Fitting a nanobody to the helical surface of an Hpt domain

A protein surface that mixes hydrocarbon with charge poses a chemical problem: a binder must cover the nonpolar side chains while leaving the polar groups either in water or paired with a partner. The site considered here, on an Hpt domain protein from Rhodobacterales, was of this kind. Its helices presented leucine, isoleucine and phenylalanine alongside glutamates and small polar residues.

The target sequence was: MIDWTQVNTLRDEIGRESFDEIIEIFIEEVEQVIDRLRSDPDPETLGDDLHFLKGSALNLGFSEFSDQCQIGESASSKGAAADVDVEGILASYENSKALFMAELPEALNA

The starting nanobody sequence was: EVQLVESGGGLVQAGGSLRLSCAASGFTGDPLGTDWYRQAPGKQRVVVASITKSGSINYSNSVKGRFTISRDNAKNTVYLQMNSLKPEDTAVYYCAAFDIDRDGLLLPYWGQGTQVTVSS

The two are predicted to dock like this:
């Protein structure tokens, strides 16, 4: 489920005319971090990457993904980065992105 | 430290022109987007022009055809060329840039504003 209240707050700050394009660019920047996790998650940087993804998730209203990033960040900070469920985190991201893109046109018209 | 500094405001007669500049420093790359806002006396701040990192441009209907937004990446500066100015264009003009911070948050950064006064 997407937190559209958070997304609408962001849209009000950016302006309706620019929002779609800025969000597309924002997601492209987030995808660079996601691609790192997909290809070669590094235990030494995983905590920092999950911290970044947690913040990005809050802006996009990806509440479940944000929670998963928080769990992984916390585990990494305790020296348990190898125990982080990276594939589960990535699956949550993909589901959230798909739902966001499917609902975005209707959410913006509300 | 991220900073935006507006310049180029002033007093101009109706029908005249001004060019505003928004000089940016402290961004690690190009911001995702830059907007010009204006706030007339007693009114809410509204967007008048926008340009994204990809180069997409939008204008409010009240300025379309009279104002032109542009970007010079070498100087890290966004411009607003204002032609055919009218007294209703009188306002404080602000630039705002949107960028991702180290915590992954997409945040606005604002300049201090520059006054534009159009006399009849």
């Amino acid at each position: 489920m997407i937190d559209w209240t958070q997304v609408n707050t962001l849209r009000d700050e950016i302006g309706r005319e620019s929002f779609d394009e800025i969000i597309e660019i924002f997601i492209e920047e987030v995808e660079q971090v996601i691609d790192r996790l997909r290809s070669d998650p590094d235990p030494e940087t995983l905590g920092d990457d999950l911290h970044f993804l947690k913040g990005s998730a809050l802006n996009l209203g990806f509440s479940e993904f944000s929670d998963q990033c928080q769990i992984g960040e916390s585990a990494s900070s305790k020296g348990a980065a190898a125990d982080v469920d990276v594939e589960g985190i990535l699956a949550s991201y993909e589901n959230s992105k798909a739902l966001f893109m499917a609902e975005l046109p209707e959410a913006l018209n509300a | 430290e991220v900073q935006l500094v507006e310049s180029g405001g002033g007093l101009v007669q109706a029908g005249g022109s001004l060019r505003l500049s928004c000089a940016a420093s402290g961004f690690t790359g190009d911001p995702l987007g830059t907007d010009w806002y204006r706030q007339a006396p007693g009114k809410q701040r509204v967007v008048v022009a926008s340009i994204t990192k990809s180069g997409s441009i939008n204008y409010s209907n009240s300025v379309k055809g009279r104002f032109t937004i542009s970007r010079d990446n070498a100087k890290n500066t966004v411009y607003l060329q204002m032609n055919s100015l009218k007294p209703e264009d009188t306002a404080v003009y602000y630039c705002a840039a949107f960028d991702i911070d180290r915590d992954g948050l997409l945040l606005p950064y604002w300049g201090q504003g520059t006054q534009v006064t159009v006399s009849s």

All structures and binding outcomes described here were computed, not measured. Residues are numbered sequentially along each chain, without an antibody numbering scheme.

In the starting model, all three of the binder's complementarity-determining regions (CDRs) met the target. CDR1 lay against target I22, I25 and F26, while CDR2 ran along target E17, S18, E21, I25 and E29. CDR3 reached from target L10 and I14 across F26 to the helix bearing H51 through N59. Each variant was made from the best design so far, called the parent sequence, and replaced it only if predicted to bind better.

The mutation L32→M changed a CDR1 leucine that rested against target I22, I25 and F26. The variant was predicted to be less able to bind the target, and leucine stayed. Methionine still met target I25 and F26 but lost I22, suggesting that an unbranched chain filled this nonpolar patch less well than a branched one.

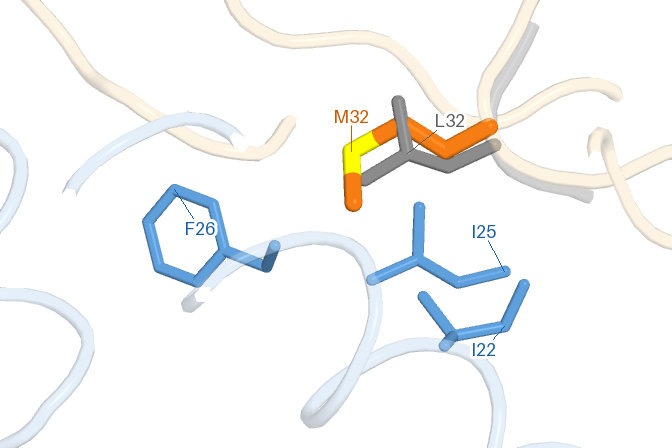
Binder L32→M is shown with the old side chain in gray, the new one in orange, and target I22, I25 and F26 in blue. Dashes in these pictures mark polar contacts in a single prediction; the description keeps to bonds found in a majority of the models.

In CDR3, L106→D replaced a leucine whose side chain touched target L10 and F26 and whose backbone hydrogen-bonded to target N59. In predicted binding, the variant ranked far below the parent sequence. It could not be placed reliably on the target. A likely cause was the cost of taking a carboxylate out of water and setting it among nonpolar side chains.

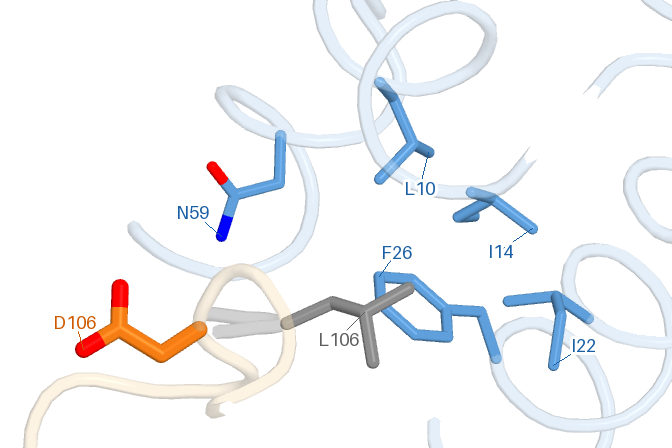
Binder L106→D is shown with target L10, I14, I22, F26 and N59.

The mutation D101→W altered a CDR3 aspartate that only grazed target F52. Introduced into the parent sequence, it produced a loss in computed binding. Tryptophan made no more contact than aspartate had, while binder L32 lost target I22 and binder D103 lost its hydrogen bond to target H51. The large ring may have disturbed the loops without finding a surface of its own.

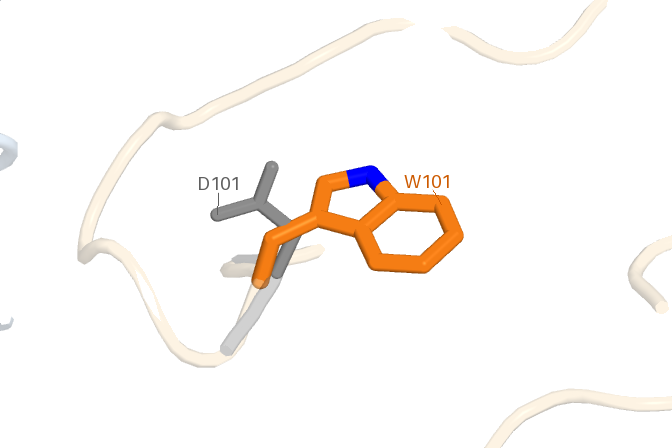
Binder D101→W is shown with no target residue near enough to be drawn.

In CDR2, K53→F replaced a lysine that lay along target I25 and formed a salt bridge with target E29. The binder bearing it was expected to stick to the target less well than the parent sequence. Phenylalanine scarcely reached target I25 and could not pair with the glutamate, so the mutation apparently gave up a charge interaction for little in return.

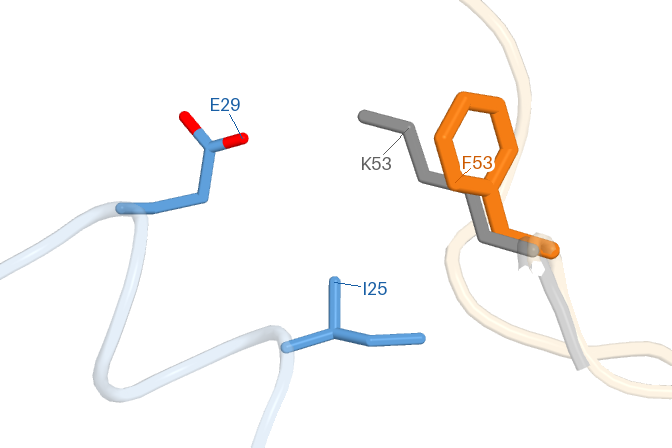
Binder K53→F is shown with target I25 and E29.

The neighboring mutation S54→M changed a serine that just brushed target I25. This variant was predicted to be better able to bind and became the parent sequence. Methionine settled against target I25, binder T52 gained a hydrogen bond to target E21, and binder P108 met target E13. The longer, flexible side chain probably covered nonpolar surface that serine could not reach.

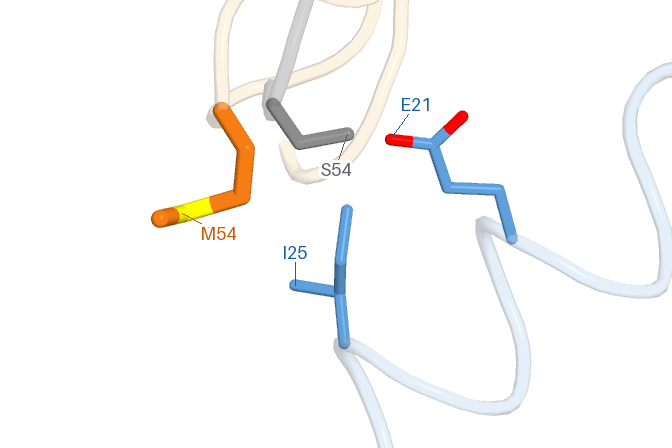
Binder S54→M is shown with target E21 and I25.

The mutation L106→V shortened the CDR3 leucine that contacted target L10, F26 and N59. With valine, the binder ranked below the parent sequence in the predictions. Those contacts persisted, including the backbone hydrogen bond, but binder P108 lost target E13. Taken with the larger loss for aspartate, this suggested that the position needed both nonpolar character and the reach of leucine.

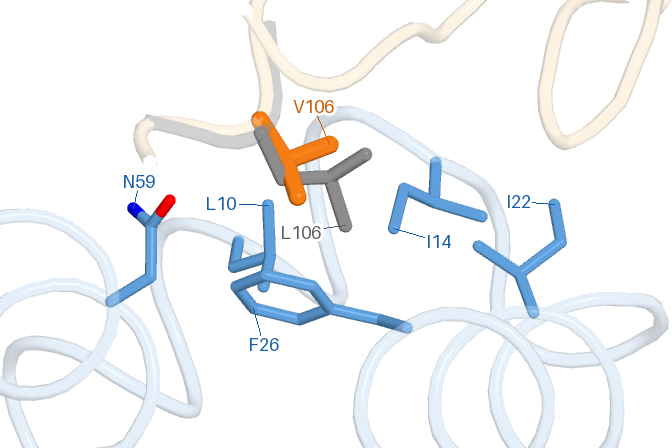
Binder L106→V is shown with target L10, I14, I22, F26 and N59.

The mutation G104→S added a side chain to a CDR3 glycine whose backbone hydrogen-bonded to target S56. It produced a large loss in predicted binding, and no dependable bound arrangement emerged. Glycine permits close approach and backbone angles that are unfavorable for other residues, and either property may have been needed where this loop met the helix.

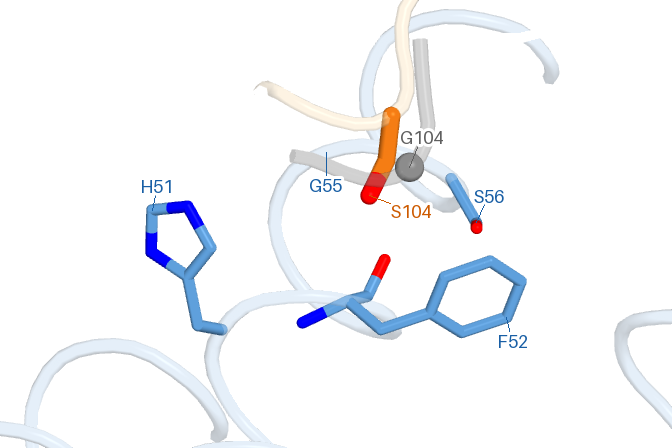
Binder G104→S is shown with target H51, F52, G55 and S56.

Also in CDR3, I100→F replaced an isoleucine seated among target F26, E29 and F52. The binder bearing it was expected to hold the target far more weakly than the parent sequence. The ring touched the same residues, but packing was lost between binder L32 and target I22, binder K53 and target I25, and binder D103 and target H51. Its bulk plausibly pushed other parts of the interface out of position.

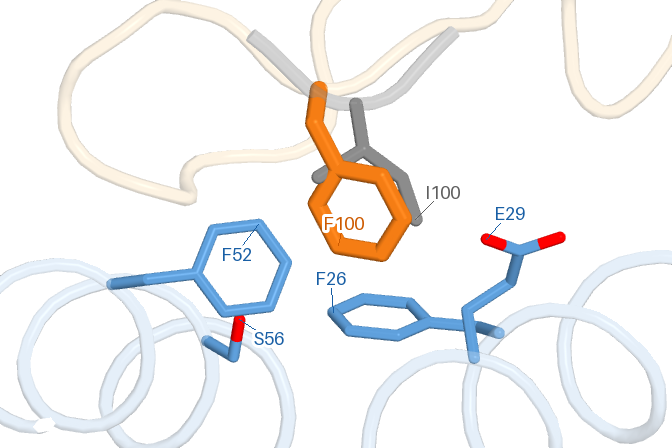
Binder I100→F is shown with target F26, E29, F52 and S56.

The mutation L32→W changed the CDR1 leucine lying on target I22, I25 and F26. The variant was predicted to be far less able to bind, and its position on the target was uncertain. The indole ring was probably too large for the space. As with methionine, being nonpolar did not seem sufficient without the appropriate shape.

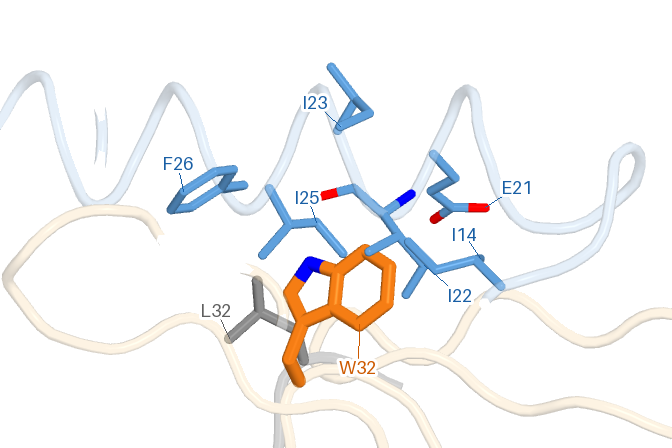
Binder L32→W, laid onto the earlier design's pose, is shown with target I14, E21, I22, I23, I25 and F26.

In CDR3, F98→I replaced a phenylalanine that leaned on target E13 and I14. With isoleucine, the binder ranked above the parent sequence in predicted binding, and the mutation was carried forward. Binder I98 kept target I14, although neither it nor binder P108 now touched target E13. The contacts alone did not explain the gain, though a smaller side chain may have been easier to accommodate.

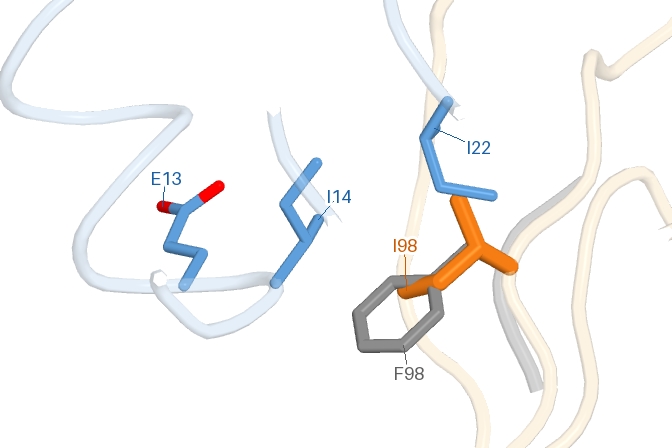
Binder F98→I is shown with target E13, I14 and I22.

In CDR2, T52→F replaced a threonine that both touched and hydrogen-bonded to target E21. It produced a gain in computed binding and joined the parent sequence. The new binder F52 spread over target S18, E21 and I22. Elsewhere, binder D35 gained a hydrogen bond to target S18, binder I98 reached target I22, and binder L106 reached target I14. Broader coverage of the helix apparently outweighed the loss of the threonine's hydrogen bond.

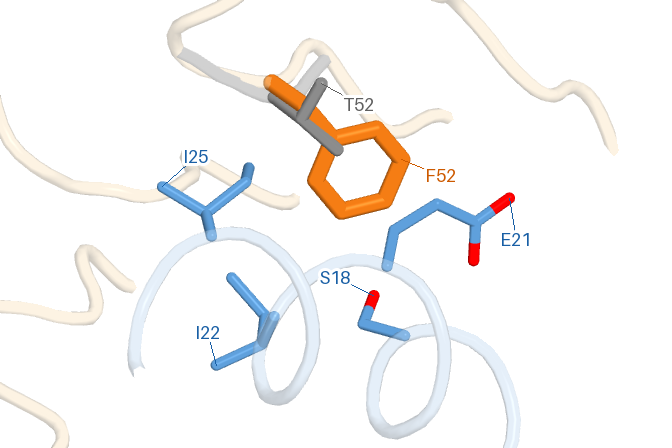
Binder T52→F is shown with target S18, E21, I22 and I25.

The binder mutation F52→V exchanged that ring, which covered target S18, E21 and I22, for a small branched group. The variant was expected to stick less well than the parent sequence, so phenylalanine remained. Valine touched only target E21, and the contacts of binder D35 with target S18 and binder I98 with target I22 disappeared. Because valine is a nonpolar residue of about threonine's size, the comparison suggested that the ring's extent mattered more than removal of the hydroxyl.

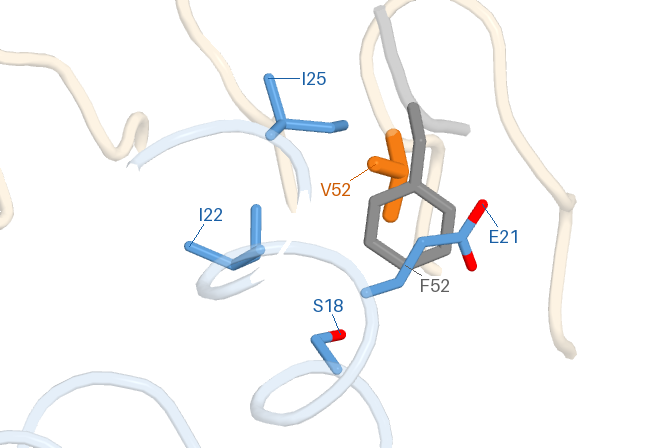
Binder F52→V is shown with target S18, E21, I22 and I25.

In CDR3, D103→S changed an aspartate that lay against target H51 and hydrogen-bonded to it. The variant was predicted to be about as able to bind as the parent sequence and was not adopted. Serine preserved both interactions and added a backbone hydrogen bond with target G55, while binder F52 took over from binder K53 in touching target I25. A small polar group seemed adequate here, with or without a charge.

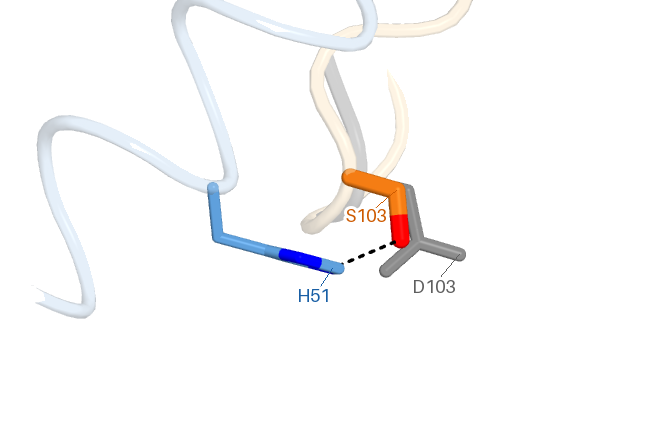
Binder D103→S is shown with target H51.

The mutation N58→K altered a CDR2 asparagine that had touched target E17 at the start but by now had no consistent partner. With lysine, the binder ranked alongside the parent sequence in the predictions, and asparagine was retained. Lysine formed a hydrogen bond to the backbone of target E17. Competition from water and the cost of ordering a flexible side chain may have offset its value.

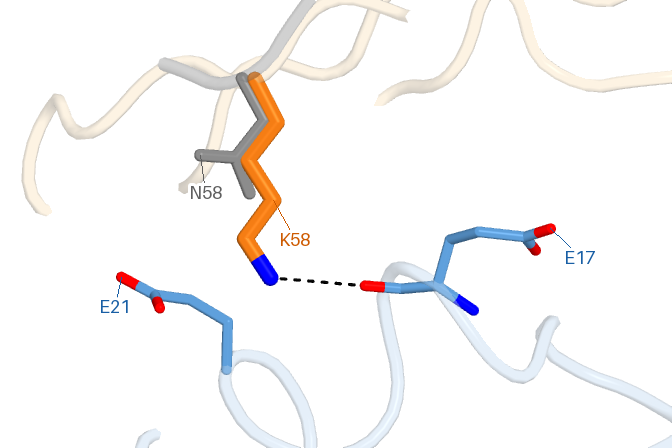
Binder N58→K is shown with target E17 and E21.

The mutation I100→L moved the branch point of the CDR3 side chain lying among target F26, E29 and F52. It produced a gain in predicted binding and was kept. Leucine had the same neighbors, but binder F52 gained target I25, binder L106 came against target N59, and the backbone of binder G104 traded a hydrogen bond to target S56 for one to N59. With volume unchanged, the new shape probably let the loop seat more favorably.

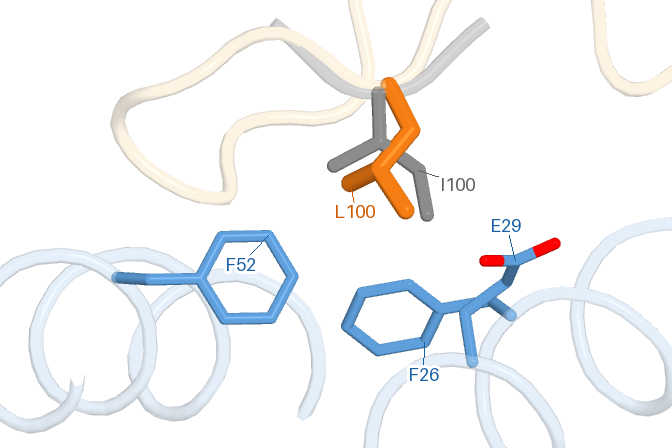
Binder I100→L is shown with target F26, E29 and F52.

Further along CDR3, L105→H replaced a leucine resting over target G55. The binder bearing it was expected to stick about as well as the parent sequence, which stayed unchanged. Histidine covered the same glycine, suggesting that this contact depended little on the exact chemistry of the side chain.

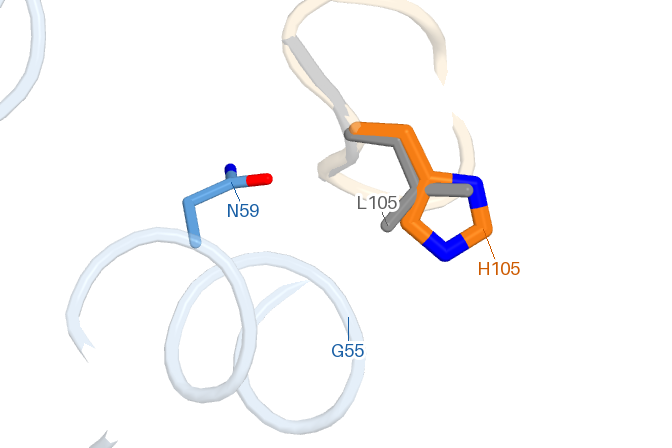
Binder L105→H is shown with target G55 and N59.

The mutation L100→W changed the newly adopted leucine beside target F26, E29 and F52. The variant was predicted to be far less able to bind. Tryptophan touched both target phenylalanines and hydrogen-bonded to target E29, but binder D103 lost its packing against target H51, and binder L106 lost a contact with target I22. As with phenylalanine at this position, an aromatic ring seemed to make local contacts at the expense of the wider fit.

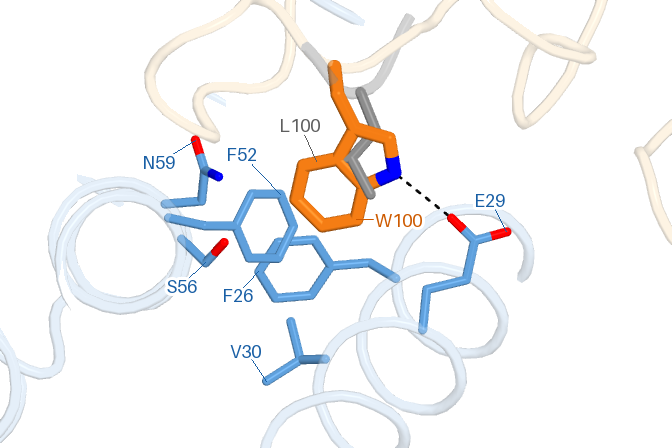
Binder L100→W is shown with target F26, E29, V30, F52, S56 and N59.

The mutation I98→R replaced the CDR3 isoleucine in contact with target I14 and I22. With arginine, the binder ranked below the parent sequence in computed binding. Arginine kept both contacts and hydrogen-bonded to the backbone of target I14. Binder G104 regained its bond to target S56, while binder L106 lost its packing against target N59. The added hydrogen bonds probably did not repay the cost of placing a long, charged group beside nonpolar residues.

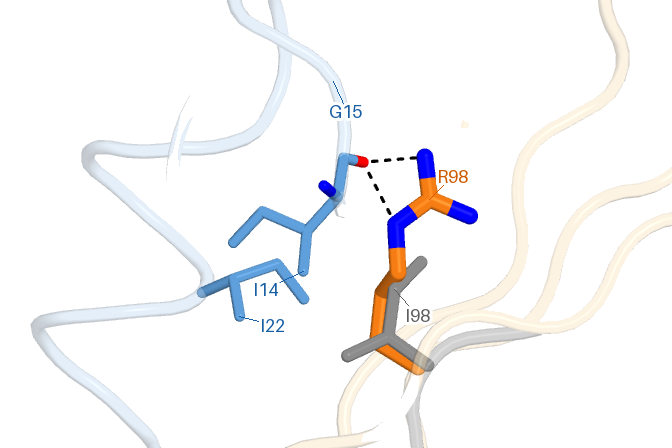
Binder I98→R is shown with target I14, G15 and I22.

The best design overall carried T52→F + S54→M + F98→I + I100→L. It ranked far above the starting nanobody in predicted binding, and its interface was modelled with confidence.

Its sequence was: EVQLVESGGGLVQAGGSLRLSCAASGFTGDPLGTDWYRQAPGKQRVVVASIFKMGSINYSNSVKGRFTISRDNAKNTVYLQMNSLKPEDTAVYYCAAIDLDRDGLLLPYWGQGTQVTVSS

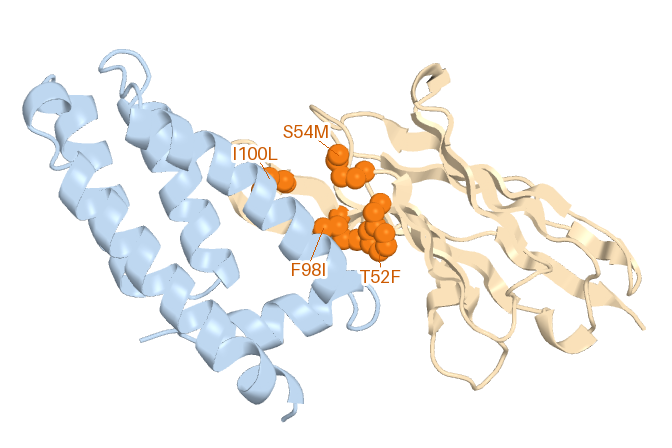
The final complex is shown with the target in pale blue, the binder in pale orange, and the side chains of T52→F + S54→M + F98→I + I100→L as orange spheres.

For this target, the predictions favored medium-sized, branched aliphatic side chains over the nonpolar surface formed by target L10, I14, I22, I25, F26 and F52. Leucine was preferred at binder positions 32, 100 and 106, and isoleucine at 98. An aromatic ring was favored at binder position 52, where it could lie along the target helix from S18 to I25. Methionine was preferred to serine at binder position 54, although its contact with target I25 was not evident in the final model.

Around this core, the predictions favored keeping binder K53 to pair with target E29 and binder G104 to bring the CDR3 backbone against the helix. Binder D35, S50 and S56 supplied hydrogen bonds to target S18 or E21 but were never varied, and binder positions 58, 103 and 105 each tolerated the one alternative tried. The changes to avoid, on the same computed evidence, were aromatic bulk at binder positions 32, 53, 100 and 101, charge at 98 or 106, methionine at 32, shortening to valine at 52 or 106, and a side chain even as small as serine's at 104.